# Antibody substitutions against a DUF2809 domain-containing protein

Target, a DUF2809 domain-containing protein: MNRDPFLHLLLSRRWWTYSPRTATWIEHATHGFNLFEGAAWTVFAGLVLARFIRHRRSWIEVPYALAFFTFGLTDFREAYALDSWLIVLKAINLVALFGLRGYVIRRCYPESRLF

Starting antibody Fv: VH: QVQLQESGAGLVKPSETLSLTCGVAGGSISGYLLSWIRQPPGKGLEWIGEINPRGTTYYNPSLKSRVTISVDTSKSQFSLKLSSVTAADTAVYYCARGDEYYYYEDYELYWGQGTLVTVSS VL: DIQMTQSPSILSASVGDRVTITCRASQSVYFNFAWYQQKPGKAPTLVIYDADQLASGVPSRFSGTESGTEFTLTISSLQPDDFATYYCQQGRGDHVTFGQGTKLEIK

Predicted complex (target, then binder):
Amino acid sequence: MNRDPFLHLLLSRRWWTYSPRTATWIEHATHGFNLFEGAAWTVFAGLVLARFIRHRRSWIEVPYALAFFTFGLTDFREAYALDSWLIVLKAINLVALFGLRGYVIRRCYPESRLF
Amino acid sequence: QVQLQESGAGLVKPSETLSLTCGVAGGSISGYLLSWIRQPPGKGLEWIGEINPRGTTYYNPSLKSRVTISVDTSKSQFSLKLSSVTAADTAVYYCARGDEYYYYEDYELYWGQGTLVTVSS
Amino acid sequence: DIQMTQSPSILSASVGDRVTITCRASQSVYFNFAWYQQKPGKAPTLVIYDADQLASGVPSRFSGTESGTEFTLTISSLQPDDFATYYCQQGRGDHVTFGQGTKLEIK
């Protein structure tokens, strides 16, 4: 019958879809910004992985690189459509990134400033 | 409740211009995507074109040289003109109004009931 | 130009059946895709927008899915009111195209 409004809001609501033909300049900018952010996170994933390959200080550096990569994928997906489940997934991914960053900096690279 | 109604001549002679007007009642046309679609008898849907809230028009490439879509916001109307018609332009013509933004609400699209335009000598 | 190829052209089914209609785009249209239902003598009505979002007032037995350039409309348990012609539509490019239609008729 009717979908549960609360469950729809939390999981399946589509907040935004990119339509190039009908998009305003703000929507074009949002699309471009998400693509840029996706690429930036992917670059950071590569840098973290390269650091792991060079120094081999902990296997936990691999999940850390993966967390950057997956966050980049969420930005690439967001460039075309934003859903509630994607917001939840991005939040979980961000929490994982901060936790892994804390461990990696504290235990593997205490002189690191950024990542 | 938003309702759309097509109006215009139901019979048009070959080589003349088909002219239709879509009136919108119970709502605005400002800020919406306004479209024309046609359907030859017994055949599928064919998009004719649209005009967005910024005044930009997009037309079906096969019709582009003959079609003009315009808006009269003061009358809450938008119009279709199709020049140099032939028997192939005989169809039911529909107007439609669609949301451009739906951040908090579901997408809404309203169609007119359609009007048959016959091109015949 | 983005072509939409719809299959089957005619689908015979009985009330209670699960039916599937497929539409393939000639290139990526991402989420700029919709399904319409049209009954004889009436204007089309929106069933699915943004590839997989159910339009307001449409029963939950309807669903849309997407895989690359292939789009599927599914009716989980066919009702008498669902016999109609269905059209897919893309809105990605600088013009809109419809599929040729699928007539869903009673077996």

Numbering is sequential along each chain. Antibody residues are marked VH or VL, and unmarked residues belong to the target. The site centres on the mostly looped stretch from Arg13 to Thr24, along with Glu27, Arg77, Tyr80 and Ala81.

All structures and binding effects here come from computation, not measurement. Each mutant is built on and compared with the baseline, the best design so far.

## 1. VH Tyr58Met, VH Glu100Asp, VL Phe31His

VH Tyr58 lies against Arg21 and hydrogen-bonds to its backbone, VH Glu100 touches Thr22, and VL Phe31 sits among Arg14, Arg77, Tyr80 and Ala81. The predicted call: far worse. No reliable complex emerges. Replacing two well-packed aromatic residues may be the cost.

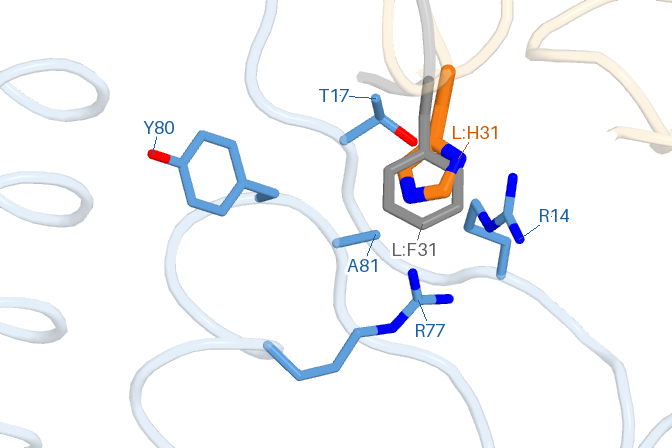
VL Phe31His near Arg14, Arg77, Tyr80 and Ala81, with the old side chain gray, the new one orange and target residues blue. Throughout, dashed lines are the polar contacts of just the one model drawn; a bond that most other predictions lack is treated as absent in the text.

## 2. VH Glu50Tyr, VL Phe31Ile

VH Glu50 forms a salt bridge with Arg21, and VL Phe31 covers the patch around Tyr80. After these substitutions, the antibody is predicted to hold the target far more loosely. Its placement is uncertain, but tyrosine lacks the salt bridge's charge and isoleucine lacks a flat ring, so either could be responsible.

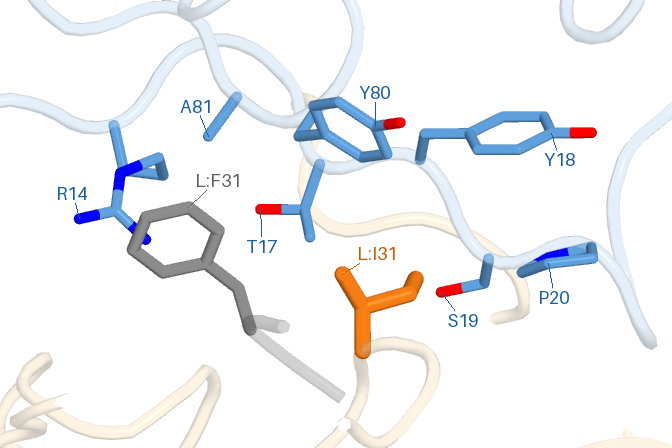
VL Phe31Ile, overlaid on the baseline pose, near Arg14, Tyr80 and Ala81.

## 3. VH Tyr103Pro, VL His95Asp

VH Tyr103 hydrogen-bonds to Glu27 and, through its backbone, to Arg13. VL His95 grazes Arg21. With both replaced, the antibody is expected to bind more strongly, and this mutant becomes the baseline.

The proline keeps the Arg13 bond but loses Glu27, while the aspartate still only grazes Arg21. No added contact explains the gain. Proline may stiffen CDR-H3, or the negative charge may suit the nearby arginine.

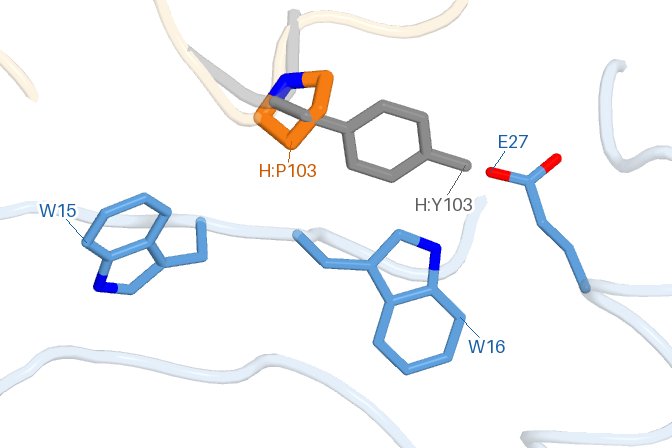
VH Tyr103Pro with Trp15, Trp16 and Glu27.

## 4. VL Tyr30Pro

VL Tyr30, in CDR-L1, rests against Tyr80. Computed binding shows a large loss relative to the baseline. The mutant cannot be placed with confidence. Proline probably sacrifices the ring packing and may also distort the loop.

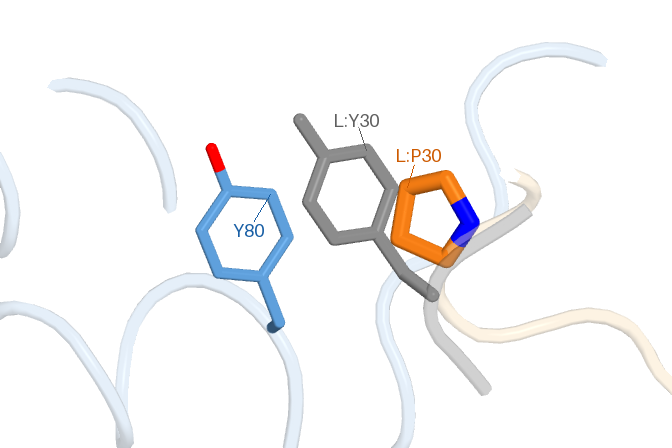
VL Tyr30Pro, overlaid on the baseline pose, beside Tyr80.

## 5. VH Arg54Ser, VL Arg92Tyr

VH Arg54 hydrogen-bonds to the Thr22 backbone, and VL Arg92 leans on Pro20. The predicted call: about the same, so the baseline stays. Serine makes no lasting contact, while tyrosine keeps the Pro20 packing. Added contacts from VH Tyr101 to Thr24 and VL Asn32 to Ser19 may offset the lost bond.

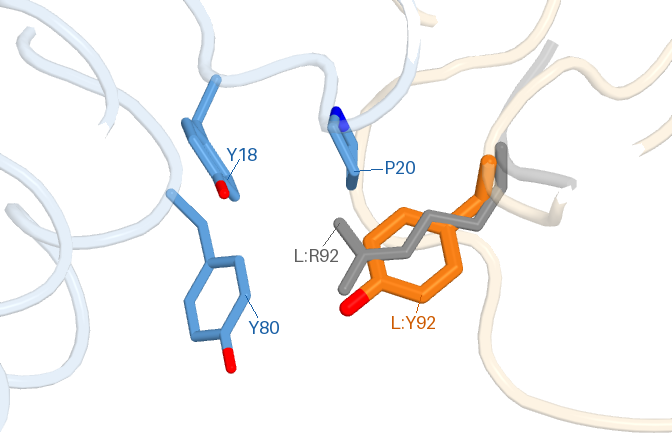
VL Arg92Tyr with Tyr18, Pro20 and Tyr80.

## 6. VH Glu50Phe, VH Tyr58Asn, VH Tyr102Asp

VH Glu50 and VH Tyr58 both grip Arg21, while VH Tyr102 brushes Arg13 and Trp15. After these substitutions, the modelled hold is far looser than the baseline's. There is no dependable pose, though stripping Arg21 of its charge partner and aromatic neighbour is a plausible cause.

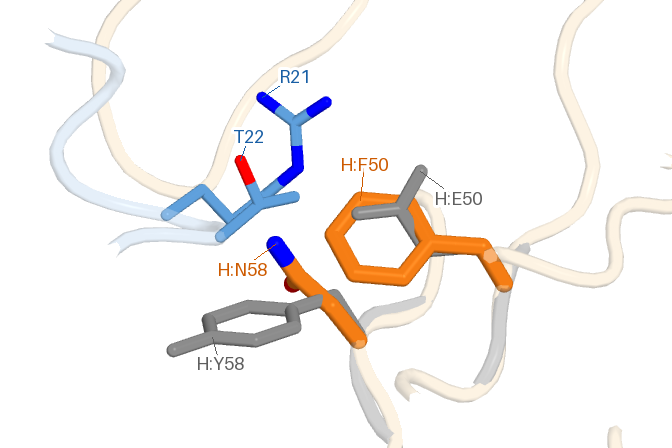
VH Glu50Phe and VH Tyr58Asn, overlaid on the baseline pose, with Arg21 and Thr22.

## 7. VH Glu100Asp

VH Glu100, in CDR-H3, packs against Thr22. If it is shortened to aspartate, the antibody is predicted to bind more strongly, making this the new baseline. Aspartate hardly reaches Thr22, so contacts do not explain the gain. Since the charge is unchanged, a shorter side chain may simply fit more easily.

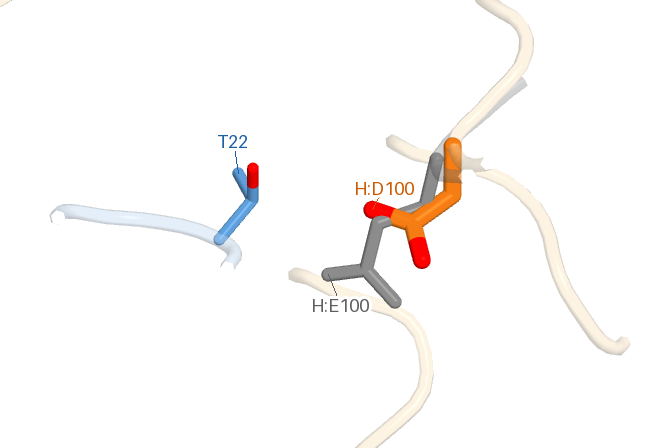
VH Glu100Asp beside Thr22.

## 8. VH Asp100Val, VL Gly91Val, VL Arg92Tyr

VH Asp100 skims Thr22, the VL Gly91 backbone hydrogen-bonds to Arg21, and VL Arg92 touches Pro20. Predicted binding shows a gain, and all three substitutions enter the baseline.

VH Val100 packs against Thr22, and both VL contacts persist. VH Asn52 gains a bond to the Arg21 backbone, VH Tyr102 meets Thr17, and VH Pro103 meets Trp15. VH Glu50 loses its packing against Arg21 but keeps the salt bridge. A compact nonpolar group may suit Thr22's methyl, although no one substitution can be credited.

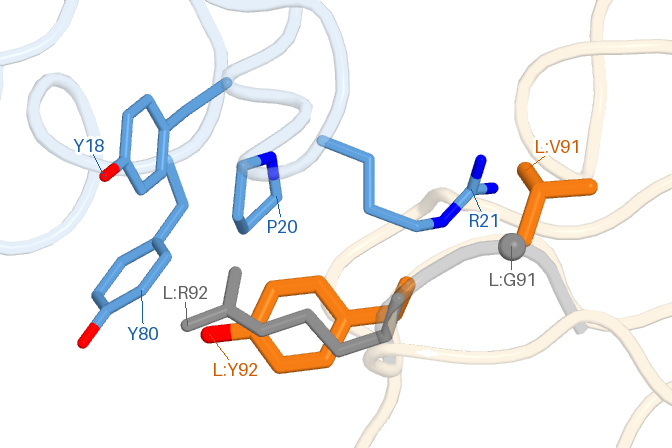
VL Arg92Tyr and VL Gly91Val with Tyr18, Pro20, Arg21 and Tyr80.

## 9. VH Tyr58Glu

VH Tyr58, in CDR-H2, lies against Arg21. The predicted call: worse. Despite its complementary charge, glutamate finds no stable partner. The VH Asn52 bond to Arg21 also goes, as does some packing at Thr24 and Trp15. This position seems to need a broad surface against the arginine more than another acid.

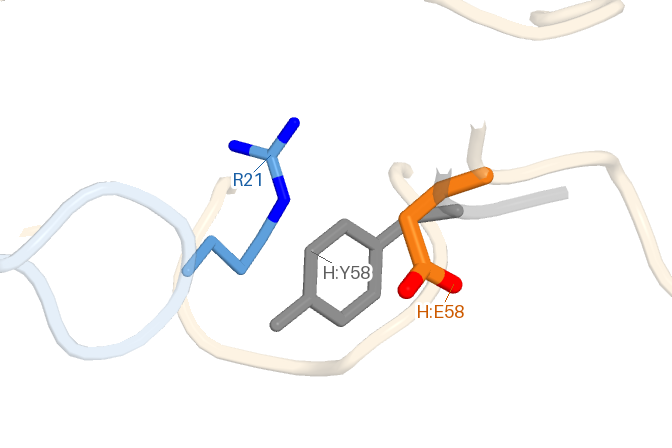
VH Tyr58Glu beside Arg21.

## 10. VH Arg54Gln, VL Gly93Asp, VL Val96Gln

VH Arg54 bonds to the Thr22 and Ala23 backbones and touches Thr24. The VL Gly93 backbone bonds to Arg21, which VL Val96 grazes. After these substitutions, the antibody is expected to hold on far more loosely.

VH Gln54 disengages, and VL Asp93 loses the backbone bond. VL Gln96 now presses on Arg21, but VH Asn52 and VH Tyr58 let go of it. Larger CDR-L3 side chains may displace the arginine.

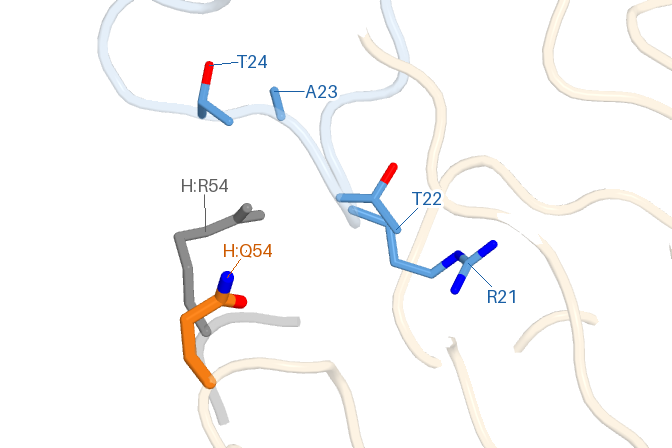
VH Arg54Gln with Arg21, Thr22, Ala23 and Thr24.

## 11. VH Asn52Asp, VL Tyr30Gly

VH Asn52 hydrogen-bonds to the Arg21 backbone, and VL Tyr30 contacts Tyr80. If both are replaced, binding is predicted to be far weaker. Neither new residue holds a contact, VH Arg54 loses Thr22 and Thr24, and CDR-H3 packing shifts from Thr17 toward Arg14 and Trp15. Aspartate lacks the amide's hydrogen-bond donor and glycine has no side chain, so both may contribute.

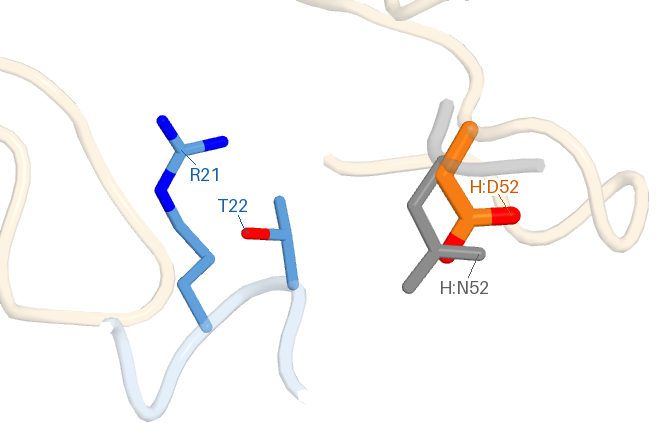
VH Asn52Asp with Arg21 and Thr22.

## 12. VH Pro103Tyr, VL Ala55Leu, VL Val91Pro

VH Pro103 rests on Trp15, VL Ala55 has no regular target contact, and the VL Val91 backbone bonds to Arg21. The computed result for binding is a large loss.

The restored tyrosine reaches Trp16 and bonds to Glu27, VL Leu55 stays unengaged, and VL Pro91 keeps the backbone bond. VH Tyr104 picks up Trp15, but VH Tyr102 loses both tryptophans and VH Arg54 loses Thr24. The bulkier residue may rearrange CDR-H3, though its effect is not isolated.

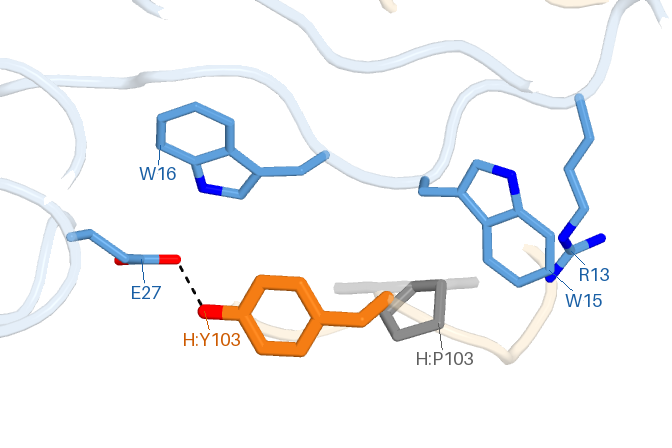
VH Pro103Tyr with Arg13, Trp15, Trp16 and Glu27.

## 13. VL Phe31Met, VL Asn32Val, VL Tyr92Asn

VL Phe31 contacts Arg77, Tyr80 and Ala81, VL Asn32 hydrogen-bonds to Ser19 and the Tyr18 backbone, and VL Tyr92 covers Pro20. The predicted call: far worse. No trustworthy pose is available, but two rings are gone and valine cannot reproduce the amide's bonds, any of which could matter.

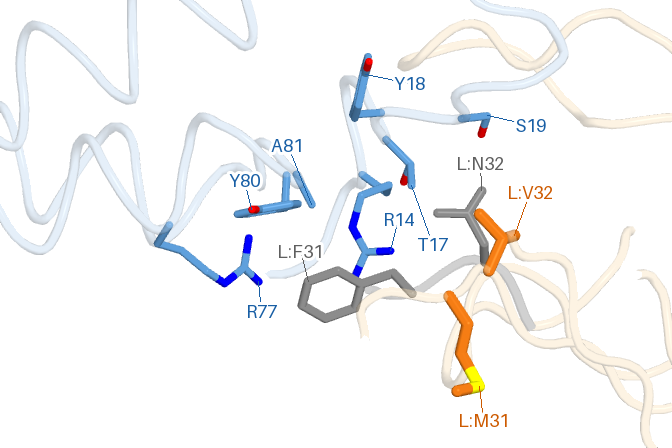
VL Phe31Met and VL Asn32Val, overlaid on the baseline pose, near Tyr18, Ser19, Arg77 and Tyr80.

## 14. VH Tyr102Ser, VL Val96Tyr

VH Tyr102 spans Trp15, Trp16 and Thr17, while VL Val96 just reaches Arg21. After the two substitutions, the predicted grip is far looser.

Serine loses the packing, and VH Tyr101 engages Arg14. VL Tyr96 and VH Trp47 press against Arg21, which loses its bond to VL Val91. Uncovering the tryptophans, crowding the arginine, or both could explain the loss.

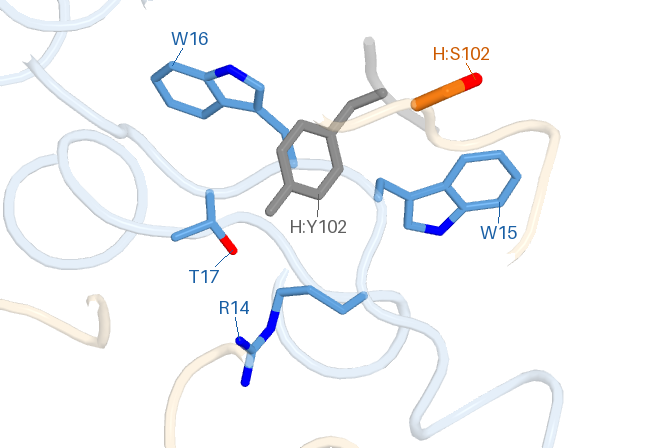
VH Tyr102Ser with Arg14, Trp15, Trp16 and Thr17.

## 15. VH Tyr58Asp, VH Pro103Phe, VL Asn32Phe

VH Tyr58 touches Arg21, VH Pro103 touches Trp15, and VL Asn32 bonds to Tyr18 and Ser19. With these changes, the antibody is expected to bind far less strongly. Its new contacts are unresolved. The acid at VH 58 echoes mutant 9, and phenylalanine at VL 32 probably fits poorly among polar partners.

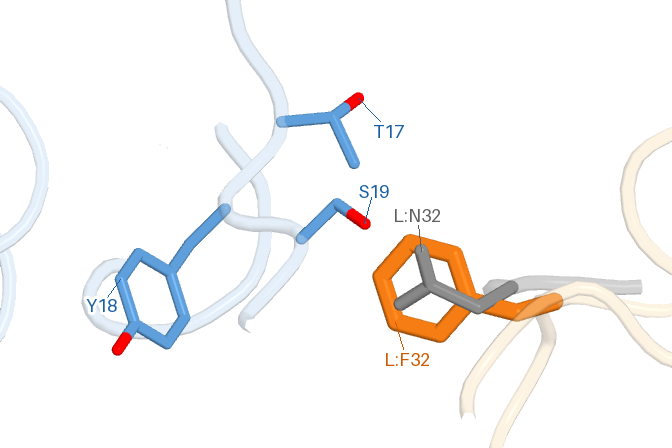
VL Asn32Phe with Thr17, Tyr18 and Ser19.

## 16. VH Tyr101Pro, VH Glu105Tyr, VH Leu109Asp

In CDR-H3, VH Tyr101 brushes Thr24, VH Glu105 brushes Arg13, and VH Leu109 has no persistent contact. Modelled binding shows a loss relative to the baseline. The new tyrosine packs against Arg13, the other two residues are unengaged, and VH Pro103 leaves Trp15. An altered loop shape may outweigh the added contact.

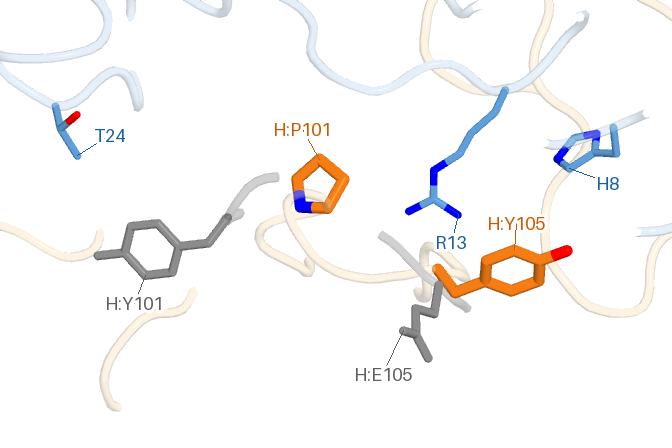
VH Glu105Tyr and VH Tyr101Pro with His8, Arg13 and Thr24.

## The best design

Final sequence: VH: QVQLQESGAGLVKPSETLSLTCGVAGGSISGYLLSWIRQPPGKGLEWIGEINPRGTTYYNPSLKSRVTISVDTSKSQFSLKLSSVTAADTAVYYCARGDVYYPYEDYELYWGQGTLVTVSS VL: DIQMTQSPSILSASVGDRVTITCRASQSVYFNFAWYQQKPGKAPTLVIYDADQLASGVPSRFSGTESGTEFTLTISSLQPDDFATYYCQQVYGDDVTFGQGTKLEIK

Mutant 8 is the best overall, predicted to bind far better than the start, with moderate confidence in its modelled interface. It carries VH Glu100Val, VH Tyr103Pro, VL Gly91Val, VL Arg92Tyr and VL His95Asp.

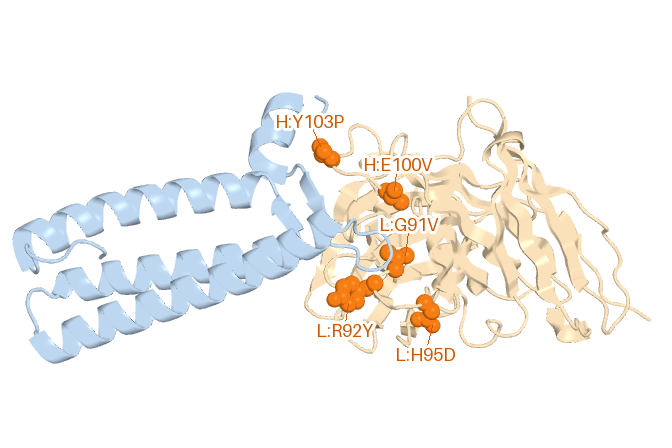
The final complex, with the target pale blue, the antibody pale orange and side chains that differ from the start as orange spheres.

## What this target wants

The predictions favor surrounding Arg21 with an acid at VH 50, an amide at VH 52, an aromatic ring at VH 58, and backbone bonds from VL Val91 and VL Gly93. They also favor aromatics at VL 30 and VL 31 against Tyr80, and a small hydrogen-bonding side chain at VL 32 for Tyr18 and Ser19. In CDR-H3, the preferred combination is something shorter than glutamate at VH 100, tyrosine at VH 102 across the tryptophans, and proline at VH 103.

Single substitutions argue against proline at VL 30 and glutamate at VH 58. Combined mutants suggest, less directly, avoiding bulk at VL 32, VL 93, VL 96 and VH 103, and keeping the Arg21 salt bridge and the aromatic packing intact.